The target is a bacterial DUF924 domain-containing protein.

Target sequence: MCGLVILFKAQKLWLSHLLTSDPLALTLAQEAVAQGADTELKAKQVPFLFMPYMHSESRKIHEIAMVLFNREAAAGNLEFERRHKVIIDQFGRYPHRNKILGREPTPEEVEFLSQPGSSF

Starting minibinder: SPYELNEEQIEIVFRVRGLIKDLSPEAQKLFAKMVEADDDDEVEDTKNEIMANTDGIPKELGEKVIKLIEELLKKMEEFYEELAALEAQ

The predicted pose of the binder on its target:
């Protein structure tokens, strides 16, 4: 099976489980990596297997994501992960998602949201 | 960029999640099934299944969420096309 088809199916599964708040969402992305999809993708496509890690609100997951995006094939995309990780390191969550997730913002998050680039 | 398209997909997913959070797990899984659909026939069959669920899914809510998921599916296709363009390089 073409590696791009595997990646697209993994993306669909990740988003469908994220939609229902299913705790398996990140696990399904990890299974795509374990099944060797990363070895069948072109170098420029590999980082997109790791997108679920980038969108996590877990500091620990972002530590893993920095390693994954620092791989030779993913090095050009490391800056996007760094941008995401800085926000999680500071707030423990993405403030720009507070409204849609029904979360009360802190005063610090309100100030952050007034700045350019607060949603990446 | 594929990163921007992916963020747009996630925003739609969270918007849908907020709208369906009080529905039964079975009803929520119908919407998830629509996201997972492999082709247009499966999308259409799932939309019909959603609209037939009159006891579990209010009609106006179902129509609103279906439109959001259709927008999501369009962005997922754009994401796939951008990744395919990377493969050609």
């Amino acid at each position: 099976m073409c590696g791009l088809v595997i990646l697209f199916k993994a993306q669909k599964l990740w988003l469908s489980h994220l939609l229902t708040s299913d705790p398996l969402a990140l696990t399904l992305a990890q299974e795509a990596v374990a099944q060797g999809a990363d070895t069948e993708l072109k170098a420029k496509q590999v980082p997109f297997l790791f997108m679920p890690y980038m969108h996590s609100e877990s500091r620990k997951i972002h530590e893993i994501a920095m390693v994954l995006f620092n791989r030779e094939a993913a090095a050009g995309n490391l800056e996007f992960e760094r941008r995401h990780k800085v926000i999680i390191d500071q707030f423990g969550r993405y403030p720009h998602r507070n409204k849609i997730l029904g979360r009360e913002p802190t005063p610090e998050e309100v100030e952050f949201l007034s700045q350019p680039g607060s949603s990446f | 960029s594929p990163y921007e398209l992916n963020e747009e997909q996630i925003e739609i997913v969270f918007r849908v999640r907020g709208l369906i959070k009080d529905l039964s797990p079975e009803a929520q899984k119908l919407f998830a099934k629509m996201v997972e659909a492999d082709d247009d026939d499966e999308v259409e069959d799932t939309k019909n299944e959603i609209m037939a669920n009159t006891d579990g899914i209010p009609k106006e809510l179902g129509e609103k969420v279906i439109k959001l998921i259709e927008e999501l599916l369009k962005k997922m296709e754009e994401f796939y096309e951008e990744l395919a363009a990377l493969e050609a390089q």

All structures and binding outcomes here are computed predictions, not measurements.

## Variant 1

In the binder's first helix, F14 rests against target L18, R97, I100 and L101. Is binding weaker or stronger with F14→Y?

Prediction: Stronger. Tyrosine keeps all four neighbours, although binder E7 loses a hydrogen bond to target H96. The added hydroxyl may suit a greasy patch bordered by arginine, but no new contact confirms this. The variant becomes the template, the running best on which further swaps are made.

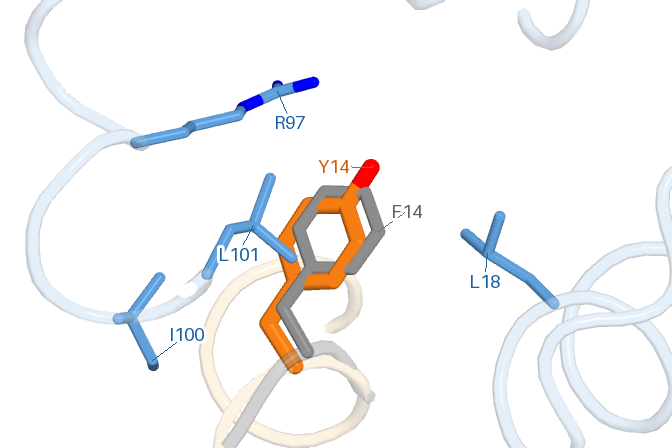
F14→Y beside target L18, R97, I100 and L101, with the old side chain gray, the new one orange and target residues blue. Only one of the repeated predictions is pictured each time, with dashes for its possible hydrogen bonds; the description keeps to bonds found in a majority of the models.

## Variant 2

Binder E36, in helix 2, touches target L13 and hydrogen-bonds to S16, while binder E77, in helix 4, grazes target F8. Suppose we introduce E36→W and E77→Q. What happens to binding?

Prediction: It probably weakens sharply. W36 lies against target K12 and L13 but gives up S16, and Q77 remains marginal. The lost hydrogen bond may matter, though the two swaps cannot be separated.

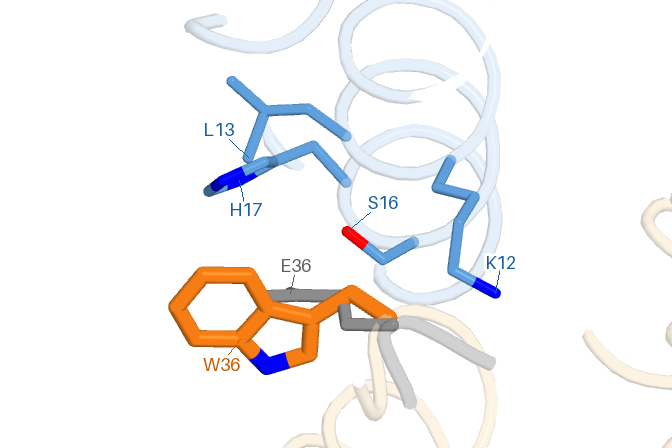
E36→W with target K12, L13, S16 and H17.

## Variant 3

D38, in a binder loop, brushes target K12, and E87, near the end of binder helix 4, meets target K42. Do D38→S and E87→Q affect binding?

Prediction: They seem to, weakening it greatly. No reliable binding arrangement emerges. Each swap removes a negative charge near a target lysine, so either could be responsible.

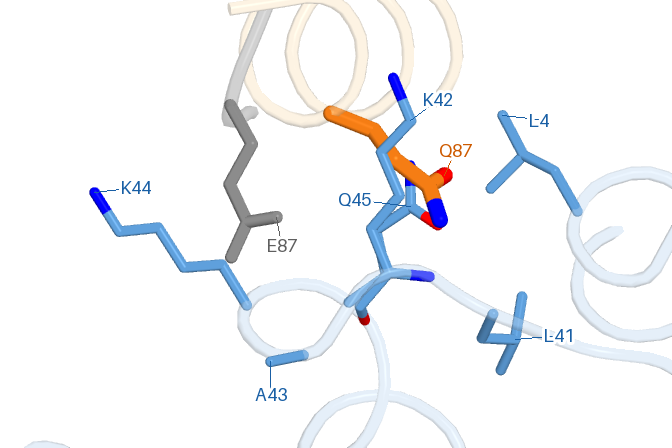
E87→Q, laid onto the template's pose, near target K42, K44 and Q45.

## Variant 4

Binder E87 still sits against target K42. What does E87→K do to target engagement?

Prediction: Engagement is probably weaker. K87 leaves target K42 and only skims Q45, and binder M76 loses contact with target Q11. Lysine plausibly makes a poorer neighbour for another lysine than glutamate does.

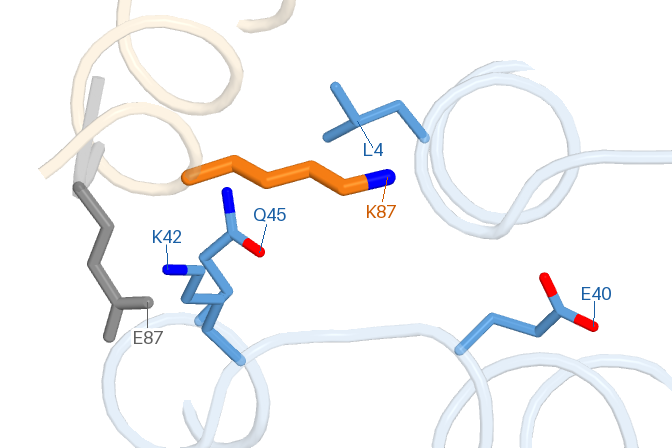
E87→K near target K42 and Q45, with the old binder laid onto the new pose.

## Variant 5

I10, in binder helix 1, nestles against target W14 and H55. Does I10→V favour or disfavour binding?

Prediction: It favours binding. Valine keeps both partners with one carbon fewer, and binder E7 gains a hydrogen bond to target H84. The smaller branched side chain may let the helix settle more comfortably against these rings. V10 joins the template.

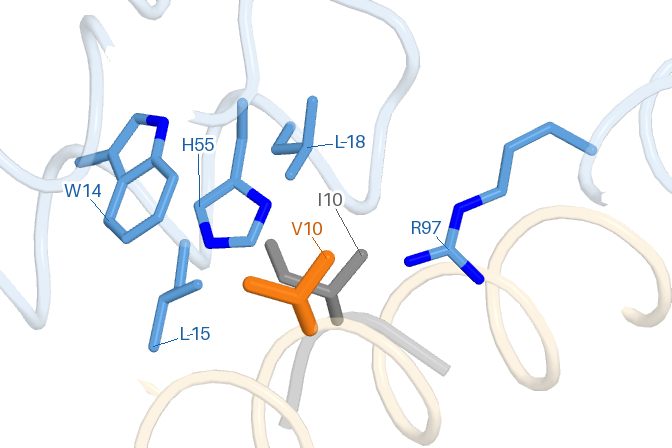
I10→V with target W14, L15, L18, H55 and R97.

## Variant 6

K29, in binder helix 2, has no lasting contact with the target. Is binding lost with K29→R?

Prediction: Yes, in part: it declines. Arginine keeps the positive charge and likewise finds no stable partner on the target, so the contacts do not explain the drop.

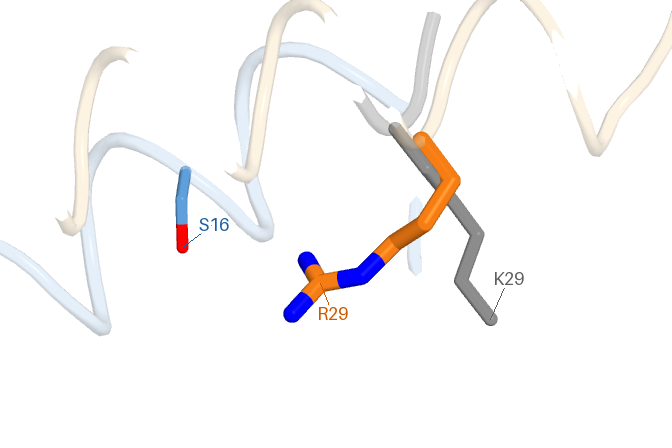
K29→R near target S16.

## Variant 7

Next door, binder Q28 just reaches target T20. Weaker or stronger with Q28→L?

Prediction: Much weaker. The binder no longer takes up a well-defined position. Leucine replaces a polar amide with a hydrophobic group at the interface's edge, but so faint a contact hardly accounts for so large an effect.

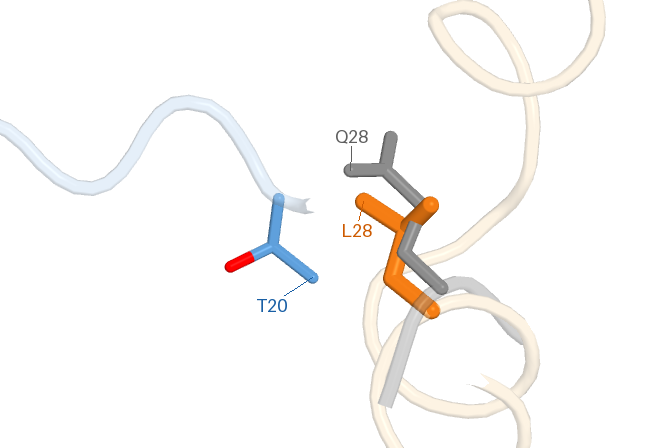
Q28→L, laid onto the template's pose, beside target T20.

## Variant 8

L83, in binder helix 4, fits against target L4, L7 and F48, and its backbone hydrogen-bonds to Q45. What would happen if L83→M were introduced?

Prediction: Binding would probably weaken. Methionine keeps the three hydrophobic partners, and binder V35 gains contact with target L15, but the bond to Q45 disappears. In this template, the longer, more flexible chain may seat the helix end less well.

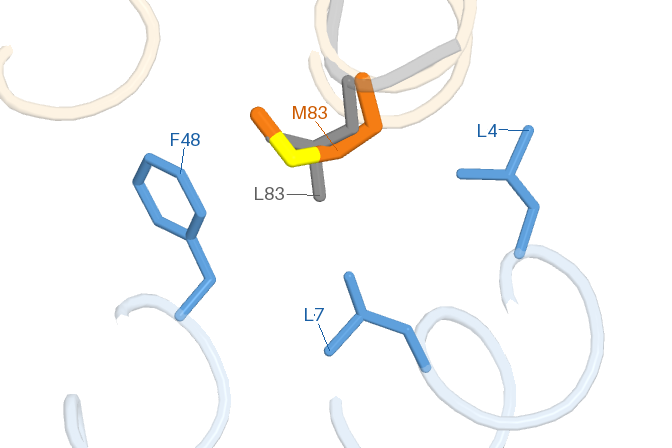
L83→M among target L4, L7 and F48.

## Variant 9

Binder Y14 covers target L18, R97, I100 and L101, and binder E36 hydrogen-bonds to target S16. Do Y14→I and E36→T change how the binder binds?

Prediction: They appear to, and binding falls steeply. The complex has no dependable geometry. Isoleucine lacks the ring's broad face and threonine lacks glutamate's reach and charge, but the blame cannot be divided.

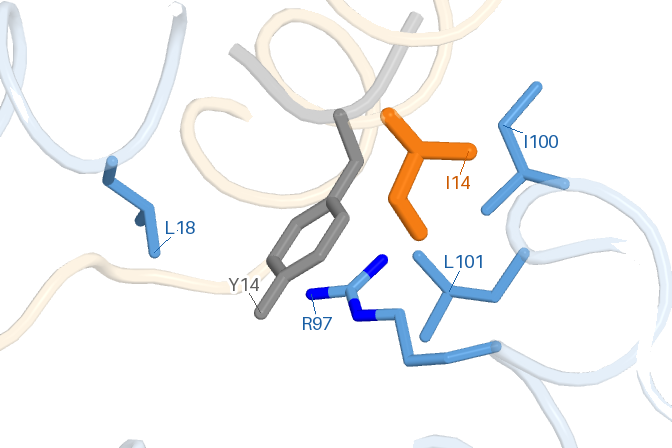
Y14→I, laid onto the template's pose, with target L18, R97, I100 and L101.

## Variant 10

Take binder Y14 alone, still against target L18, R97, I100 and L101. What is the consequence of Y14→S?

Prediction: Probably far weaker engagement. No convincing complex forms in the model. Serine offers a hydroxyl without the ring, which suggests that this patch needs a large surface to cover it.

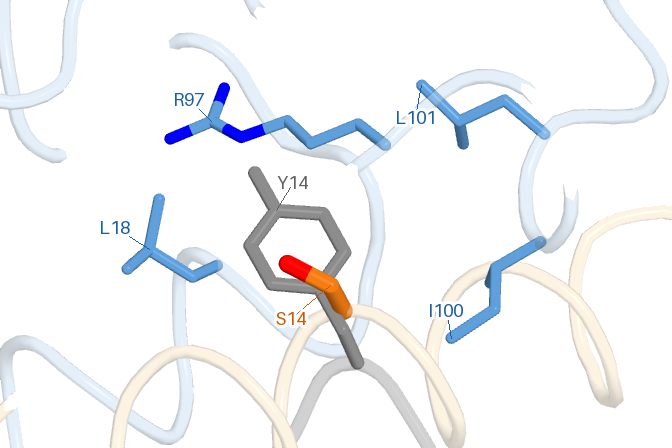
Y14→S with target L18, R97, I100 and L101.

## Variant 11

E7, in binder helix 1, hydrogen-bonds to target H84 and touches F120, while binder Q28 grazes target T20. Do E7→D and Q28→H help or hinder binding?

Prediction: They hinder it severely. The binder's placement becomes uncertain. Aspartate may be too short to reach the target histidine, but position 28 has already proved sensitive on its own.

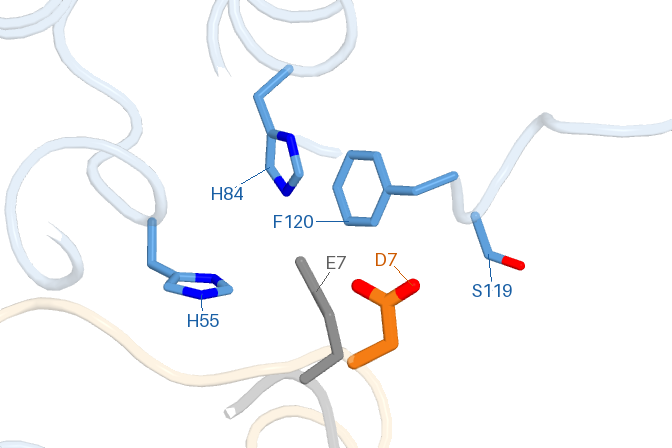
E7→D, laid onto the template's pose, near target H55, H84 and F120.

## Variant 12

Binder Q28 lies at the fringe of target T20, and Y80, in binder helix 4, leans on target L4 and F8. Is binding lost with Q28→R and Y80→W?

Prediction: Yes, it declines heavily. The model finds no trustworthy fit. Tryptophan could crowd the target helix, or the new charge at binder position 28 could be unwelcome; the pair cannot tell us which.

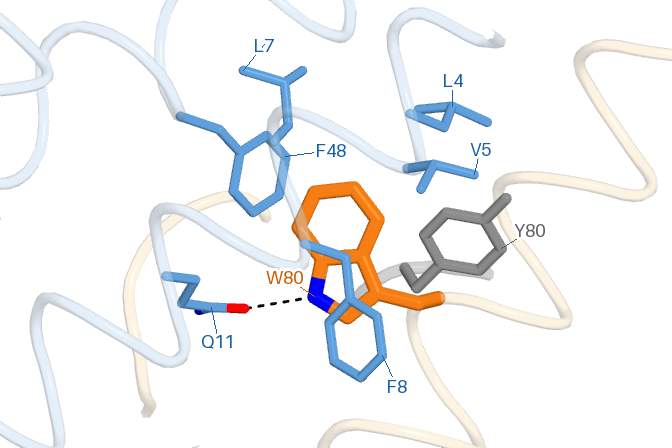
Y80→W with target L4, L7, F8 and F48.

## Variant 13

L72, in binder helix 4, makes only glancing contact with target L15. Does L72→M make binding weaker or stronger?

Prediction: Weaker. Methionine is equally peripheral. Binder V35 gains target L15, but binder F79 loses target Q11 and binder L83 loses target L7. The swap may shift how helix 4 lies, with costs farther along it.

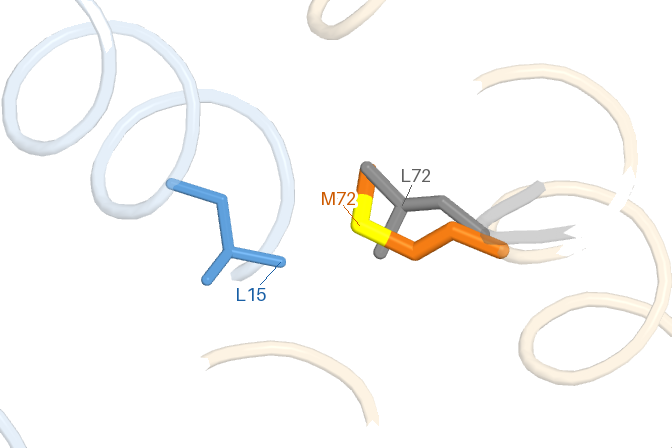
L72→M beside target L15.

## Variant 14

Binder V10 touches target W14 and H55, and binder E36 bonds to target S16. Suppose we make V10→A and E36→R. How does binding respond?

Prediction: It likely weakens a great deal. No settled arrangement is found. Alanine may leave a gap against the target's rings, and arginine reverses a charge near target K12. Neither swap is tested alone.

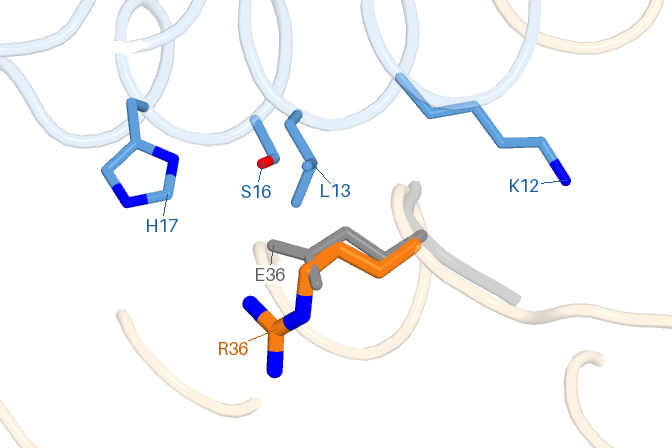
E36→R, laid onto the template's pose, with target K12, L13, S16 and H17.

## Variant 15

Return to binder E87 and its contact with target K42. Does E87→Q, by itself, affect binding?

Prediction: It seems to, and the loss is large. Again the binder cannot be placed reliably, so this swap could have been enough to undo variant 3. The acid appears valuable here, yet charge alone cannot explain why neutral glutamine causes a steeper drop than lysine did.

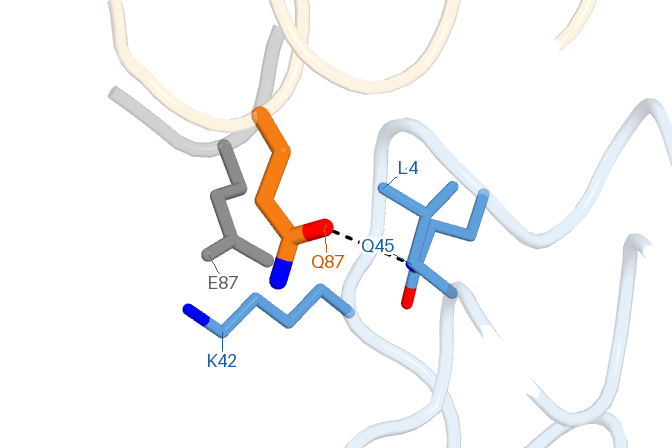
E87→Q with target L4, K42 and Q45.

## Variant 16

N6, early in binder helix 1, touches target M51 and hydrogen-bonds to H55. What follows for target engagement from N6→Y?

Prediction: Probably stronger engagement. Tyrosine spreads across target Q11, W14, F48 and M51, while binder E7 trades its bond to target H84 for one to H55. The ring likely fills a largely hydrophobic hollow that asparagine only partly occupied. Y6 is carried into the template.

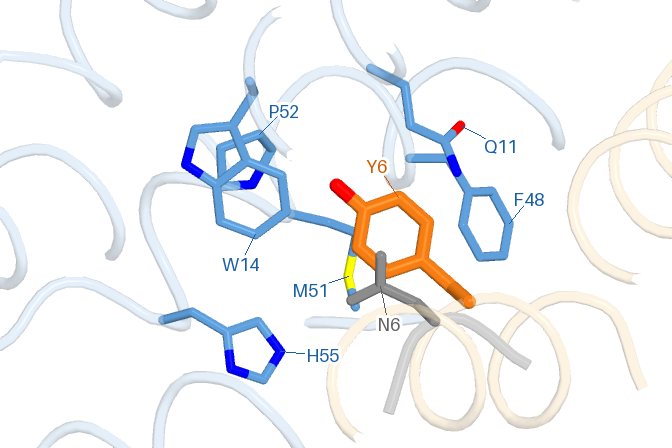
N6→Y among target Q11, W14, F48, M51 and H55.

## Variant 17

Binder Y6 now contacts target Q11, W14, F48 and M51, and binder Y14 contacts target L18, R97 and L101. Do Y6→F and Y14→L favour or disfavour binding?

Prediction: They strongly disfavour it. F6 exchanges target F48 for H55, L14 keeps the same partners, and binder L83 loses target L7 and its side-chain contact with Q45. Losing the ring at position 14 fits the earlier pattern, but the missing hydroxyl at position 6 may also count.

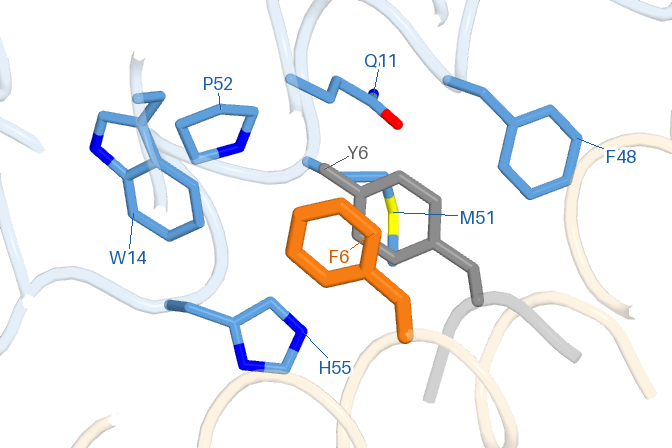
Y6→F among target Q11, W14, F48, M51 and H55.

## Variant 18

In binder helix 4, K67 has no persistent target contact, while L83 touches target L4, L7, Q45 and F48, with a backbone bond to Q45. Is binding lost with K67→P and L83→M?

Prediction: No, it is gained. P67 stays clear of the target. M83 keeps target L4, Q45 and F48 but drops L7 and the hydrogen bond, and binder Q28 settles against target T20. These contacts do not explain the gain. L83→M alone was unfavourable in an earlier template, so the proline, the changed background or the combination may matter. Both swaps are kept.

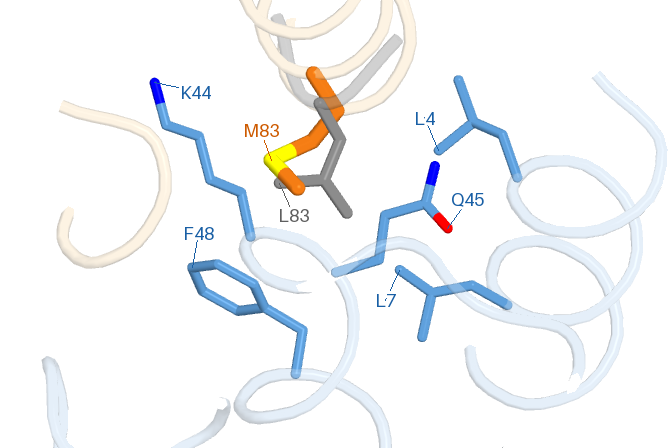
L83→M with target L4, L7, K44, Q45 and F48.

## What this target wants

The best design is variant 18, which carries N6→Y, I10→V, F14→Y, K67→P and L83→M and is predicted to bind far better than the starting minibinder.

Final sequence: SPYELYEEQVEIVYRVRGLIKDLSPEAQKLFAKMVEADDDDEVEDTKNEIMANTDGIPKELGEKVIPLIEELLKKMEEFYEEMAALEAQ

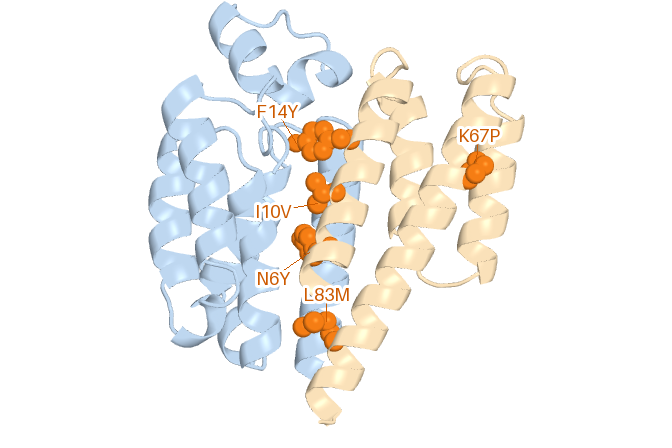
The final complex, with the target pale blue, the binder pale orange and the side chains that differ from the start as orange spheres.

In binder helix 1, the predictions favour tyrosine at position 6 against target W14, F48 and M51, compact valine at 10 against W14 and H55, and tyrosine at 14 over L18, R97 and L101. Binder Y3, V13 and R17 also carry the modelled interface, though they are never varied.

Binder helix 4 supplies hydrophobic side chains, M76, F79, Y80 and M83, to the target surface around L4, F8 and F48. Whether methionine suits position 83 appears to depend on context.

At the polar margins, the predictions favour keeping binder E87 beside target K42 and binder Q28 beside target T20. Binder E36, bonded to target S16, and binder E7, bonded to target H55, also look worth keeping, although each is changed only alongside another swap.

The predictions argue against removing the ring at binder position 14 or the acid at 87. They also warn against assuming that mild, peripheral swaps are free, since both K29→R and L72→M lower the computed binding.